Reshaping a minibinder against the CREB-binding protein bromodomain

The binder covers a mostly helical face of the bromodomain of human CREB-binding protein, where aromatic and aliphatic side chains lie among acidic residues and short loops. It is a 66-residue minibinder that lays two helices across this surface.

Target sequence: FKPEELRQALMPTLEALYRQDPESLPFRQPVDPQLLGIPDYFDIVKNPMDLSTIKRKLDTGQYQEPWQYVDDVWLMFNNAWLYNRKTSRVYKFCSKLAEVFEQEIDPV

Starting binder: QLSFIQLLYRALKKFFRQMLKIQEEAHEKGLSREEAKKFKEKASEKVRKDFREDMKAIKKEMEAQQ

All structures and binding outcomes here are computed predictions, not measurements. Each step makes one or two swaps in the working design, the best binder so far. Swapped residues are always the binder's, and the residues they contact are the target's.

Step 1 swaps Gln23 to Phe in the first helix and Phe51 to Leu in the second, a pair predicted to reduce affinity. Phe23 adds packing against target Trp74 and Asn78 but cannot make glutamine's hydrogen bond to Tyr91. Leu51 keeps target Trp67 while letting go of Pro66 and Val70. This step alone cannot apportion the cost, and neither swap is kept.

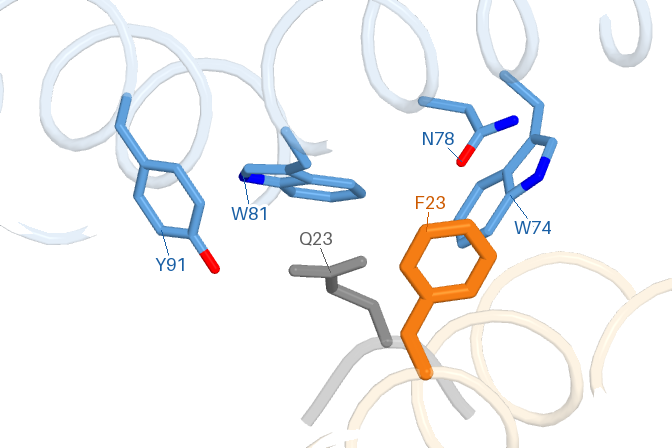
Gln23 to Phe, with the old side chain gray, the new one orange, and target Trp74, Asn78, Trp81 and Tyr91 blue. Throughout, dashed lines are the polar contacts of just the one model drawn; the description keeps to bonds found in a majority of the models.

When step 2 introduces Leu12 to Tyr and Lys13 to Tyr into the first helix, predicted binding improves. Tyr12 retains target Val70 and Ile105, adds Leu10, Pro66 and Tyr69, and hydrogen-bonds to the Pro66 backbone. Tyr13 gives up lysine's bond to the Glu102 backbone but lies across Glu102, Ile105, Asp106 and Pro107. The broad rings probably cover this partly polar surface more fully. Both swaps are carried forward.

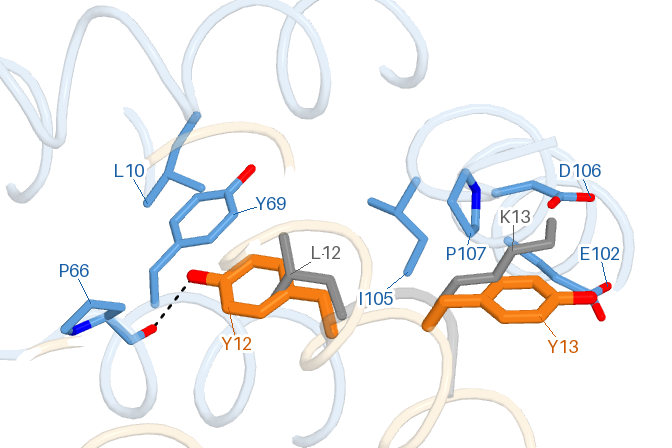
Leu12 to Tyr and Lys13 to Tyr among target Leu10, Pro66, Tyr69, Ile105 and Pro107.

In step 3, the Arg33 to Ile variant is predicted to perform slightly worse than the working design. From the second helix, arginine hydrogen-bonds to the backbone of target Leu82 and Tyr83. Isoleucine still touches Ile44 and Leu82, but its side chain has no donor, which may explain the small loss.

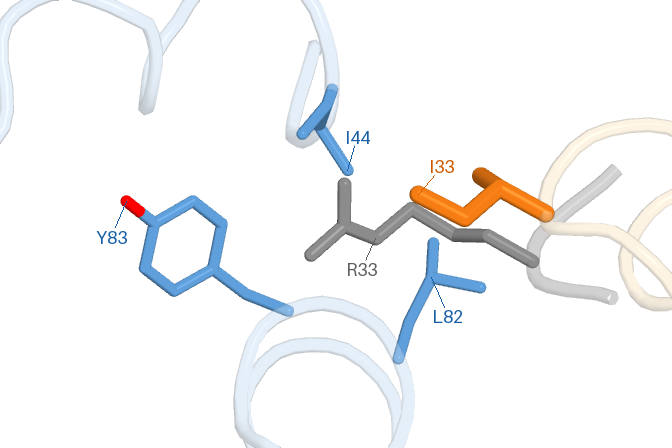
Arg33 to Ile beside target Ile44, Leu82 and Tyr83.

Step 4 pairs Tyr13 to Lys with Phe16 to Tyr, and the prediction is a large drop in affinity. Phe16, in the first helix, nestles among target Trp74, Phe77, Ala98 and Phe101, where a hydroxyl might be hard to bury. The variant cannot be placed reliably on the target, so its contacts are unknown.

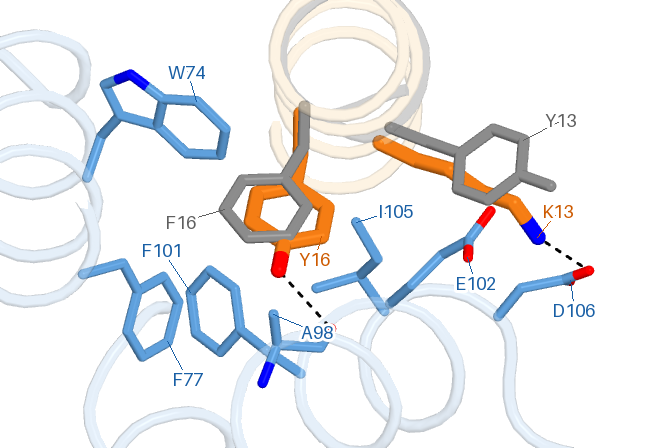
Phe16 to Tyr and Tyr13 to Lys with target Trp74, Phe77, Phe101 and Asp106.

When Tyr13 to Lys and Phe16 to Met enter at step 5, modelled binding declines sharply. Lys13 forms a salt bridge with target Asp106 and a bond to the Glu102 backbone, but the ring's packing is gone. Met16 loses Phe77, Ala98 and Ile105. The polar gains apparently cannot repay so much lost packing.

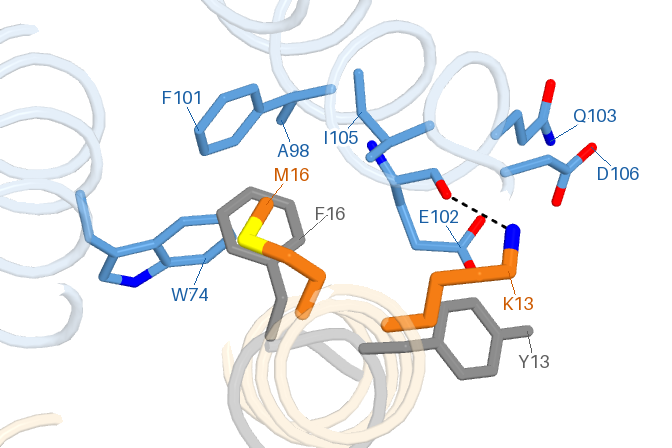
Phe16 to Met and Tyr13 to Lys with target Trp74, Phe101, Glu102 and Asp106.

Step 6's variant, Tyr9 to Arg with Tyr13 to Lys, is expected to perform far worse than the working design. In the first helix, Arg9 preserves the bond to the backbone of target Ala9 and trades Thr13 for Pro107. Lys13 again pairs with Asp106 but leaves Glu102 and Pro107. Removing two rings a turn apart plausibly thins the interface.

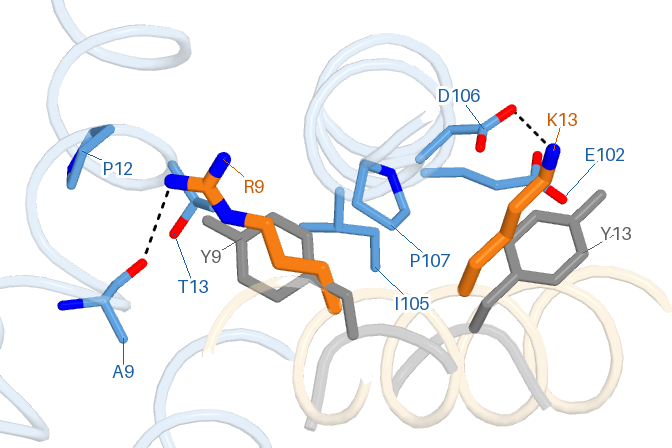
Tyr9 to Arg and Tyr13 to Lys near target Ala9, Thr13, Asp106 and Pro107.

Step 7 tries Phe51 to Leu alone, and it is predicted to enhance affinity. The smaller side chain stays against target Trp67 and releases Val70, while binder Lys59 loses its salt bridge to Glu65. These contacts do not explain the gain. Leu51 is kept, and suspicion for step 1 shifts to Phe23, although the surrounding sequence has since changed.

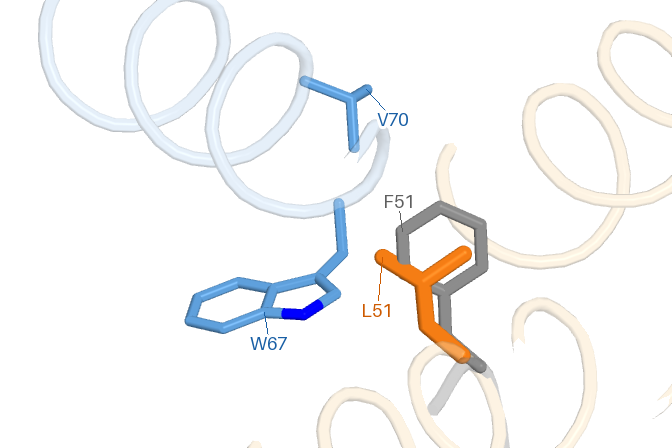
Phe51 to Leu beside target Trp67 and Val70.

When step 8 brings in Phe15 to Tyr and Lys40 to Leu, one on each helix, predicted binding holds about steady. Tyr15 keeps target Val70, reaches Trp74 and hydrogen-bonds to Asp71. Leu40 only grazes Asn78, to which lysine was hydrogen-bonded. Gain and loss may cancel, and the working design is unchanged.

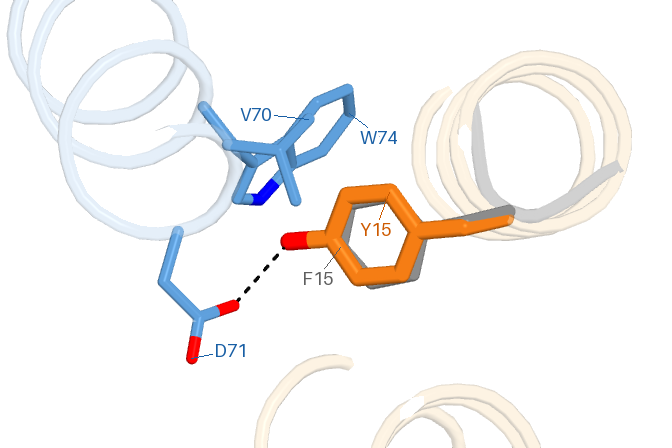
Phe15 to Tyr beside target Val70, Asp71 and Trp74.

Step 9's variant, Met19 to Tyr with Leu20 to Asn, is predicted to fare far worse against the target. Both original residues rest on target Trp74 from the first helix. No dependable arrangement emerges for the variant, so crowding by tyrosine or a poorly buried asparagine amide remains conjecture.

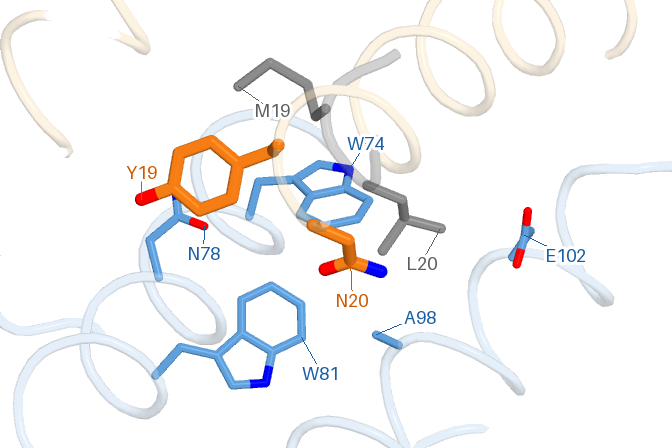
Met19 to Tyr and Leu20 to Asn near target Trp74, Asn78 and Trp81.

Step 10 combines His27 to Arg with Met55 to Leu, which computes as strongly affinity-reducing. His27, late in the first helix, hydrogen-bonds with target Lys86 and Tyr91, whereas arginine merely leans on Tyr91. On the second helix, Leu55 keeps Trp67 but loses Pro66. Either loss could matter.

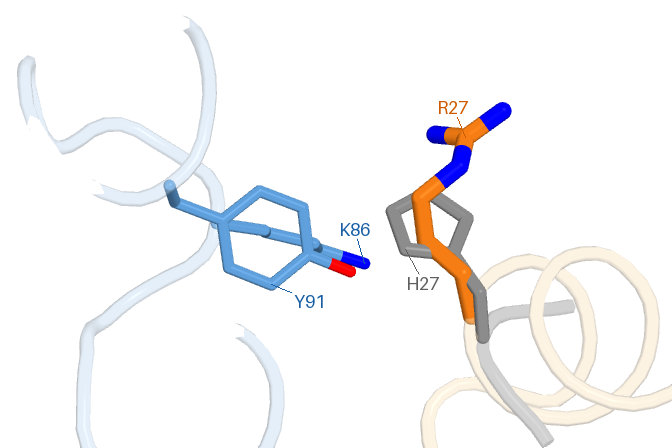
His27 to Arg beside target Lys86 and Tyr91.

When step 11 puts Phe4 to Trp and Tyr13 to Trp into the first helix, predicted binding slips slightly. Trp4 exchanges target Leu6 for Ala9, and Trp13 holds Ile105, Asp106 and Pro107 but not Glu102. Larger rings seem tolerated, but they are not adopted.

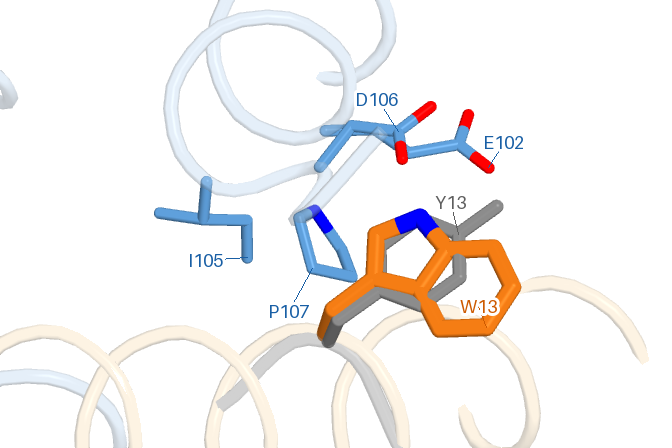
Tyr13 to Trp with target Glu102, Ile105, Asp106 and Pro107.

In step 12, the variant with Lys56 to Arg and Lys59 to Glu, both in the second helix, is predicted to perform slightly better than the working design. Position 56 has no lasting target contact either way. Glu59 still touches target Phe1 and sits near the like-charged Glu65, so the contacts offer no clear reason for the gain. Both swaps are carried forward.

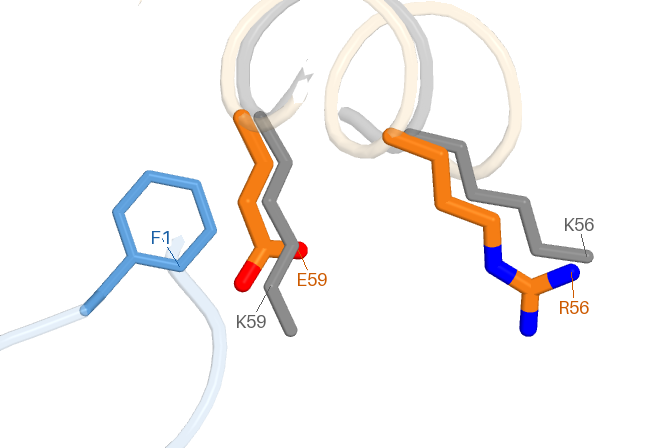
Lys59 to Glu and Lys56 to Arg with target Phe1.

Step 13 makes Tyr12 to Leu and Tyr13 to Lys, and predicted affinity falls steeply. Leu12 reaches only target Pro66 and Val70 and lacks the backbone hydrogen bond. Lys13 bridges to Asp106 but loses Pro107. This reversal of step 2 supports the value of the tyrosines as a pair.

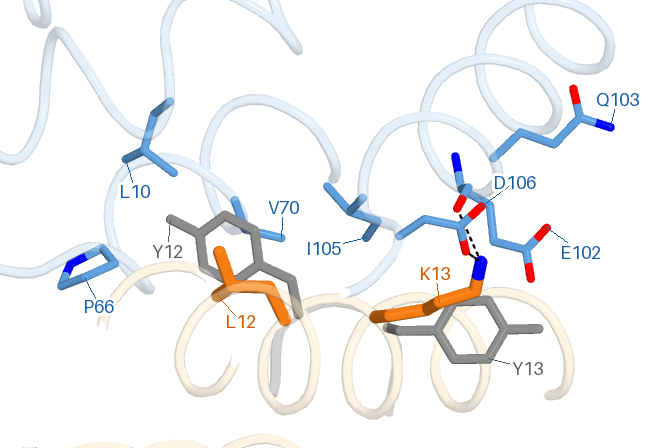
Tyr12 to Leu and Tyr13 to Lys among target Leu10, Pro66, Val70, Ile105 and Asp106.

When Met19 to Tyr and His27 to Asp are introduced in step 14, modelled binding declines greatly. Methionine had touched target Trp74 and histidine Lys86, but the new complex is too uncertain to read. Tyr19 has now appeared in both of the variants that alter position 19, each a large loss, though never alone.

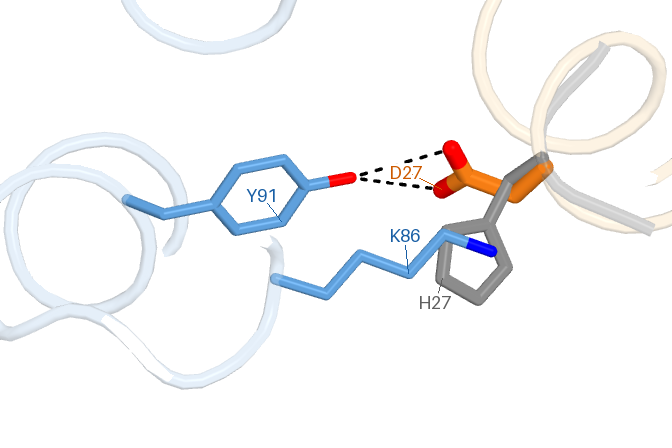
His27 to Asp beside target Lys86 and Tyr91.

Step 15's Phe16 to Met variant is expected to perform worse than the working design. Methionine keeps target Trp74, Phe77, Phe101 and Ile105 but loses Ala98 and Glu102, suggesting that a flexible chain fills this site less well than a plain phenyl ring. The milder loss compared with step 5 hints that Lys13 added to the damage there.

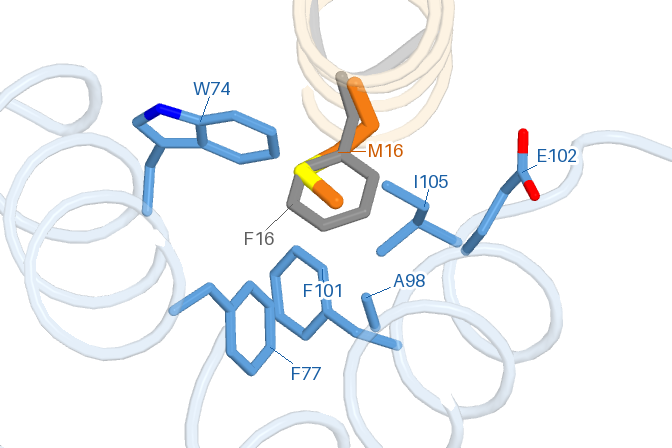
Phe16 to Met among target Trp74, Phe77, Ala98 and Phe101.

Step 16 joins Arg33 to Ser with Glu59 to Lys, a pair predicted to reduce affinity. The short serine still bonds to the backbone of target Leu82 but no longer reaches Tyr83. Lys59 stays on Phe1 while undoing part of step 12, so either swap may contribute.

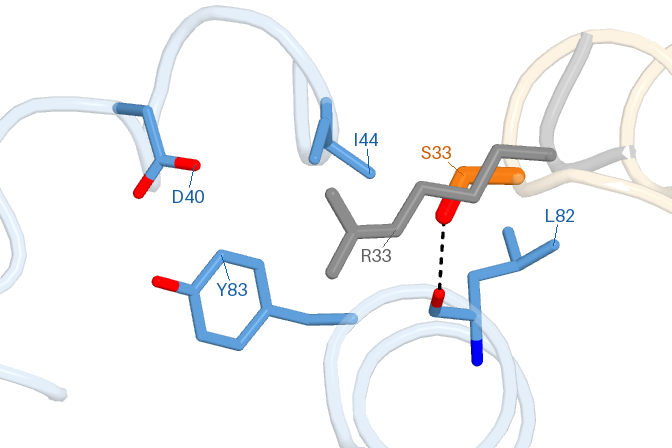
Arg33 to Ser near target Asp40, Ile44, Leu82 and Tyr83.

When step 17 introduces Lys37 to Glu into the second helix, predicted binding barely changes. Lysine only brushed the target, while glutamate hydrogen-bonds to Asn78 and rests against Leu82. Binder Gln23 meanwhile loses its bond to Tyr91, perhaps offsetting the gain. Lys37 stays.

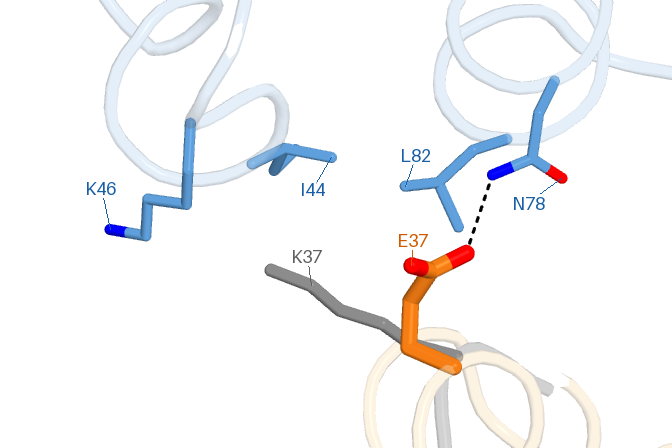
Lys37 to Glu near target Ile44, Lys46, Asn78 and Leu82.

In step 18, the variant with Tyr13 to Lys and Gln23 to Met is predicted to perform far worse than the working design. Lys13 forms salt bridges with target Glu102 and Asp106 but leaves Ile105 and Pro107. Met23 keeps Trp74 and Trp81 without the Tyr91 hydrogen bond. Again, charge pairing seems unable to make up for what is lost.

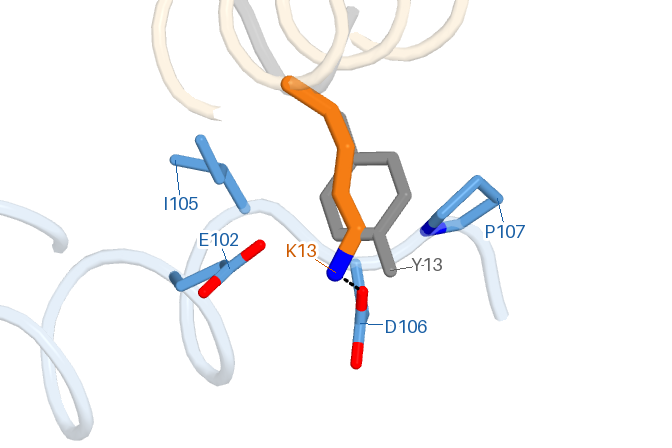
Tyr13 to Lys with target Glu102, Ile105, Asp106 and Pro107.

The best design is the one from step 12, carrying Leu12 to Tyr, Lys13 to Tyr, Phe51 to Leu, Lys56 to Arg and Lys59 to Glu. It is predicted to bind far better than the start, with a confidently modelled interface.

Final binder: QLSFIQLLYRAYYKFFRQMLKIQEEAHEKGLSREEAKKFKEKASEKVRKDLREDMRAIEKEMEAQQ

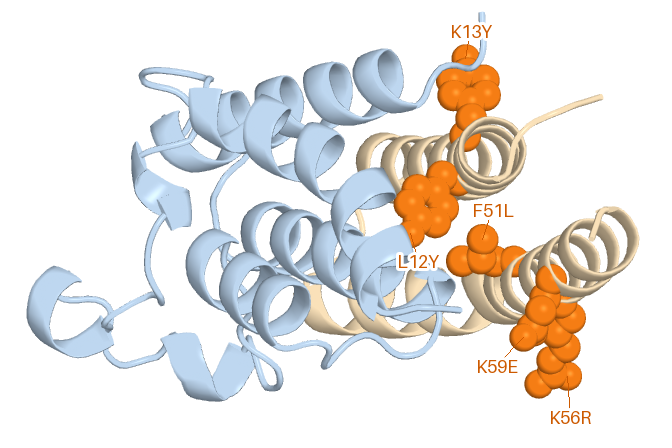
The final complex, with the target pale blue, the binder pale orange and side chains that differ from the start as orange spheres.

The predictions favor an aromatic core on the binder's first helix: Tyr12 against target Pro66 and Tyr69, Tyr13 across Ile105 and Pro107, and Phe16 among Trp74, Phe77 and Phe101. They also favor keeping nonpolar Met19 and Leu20 on target Trp74, and hydrogen-bonding Gln23 and His27 near Tyr91 and Lys86, although these positions were only changed in pairs. On the second helix they prefer leucine to phenylalanine at 51 and, modestly, a long hydrogen-bond donor at 33, with a slight, unexplained benefit from Arg56 and Glu59 together.

They argue against methionine at 16 and, less certainly, tyrosine at 16 or 19. Most consistently, they disfavor variants that trade the ring at 13 for lysine, however inviting the nearby acidic residues look.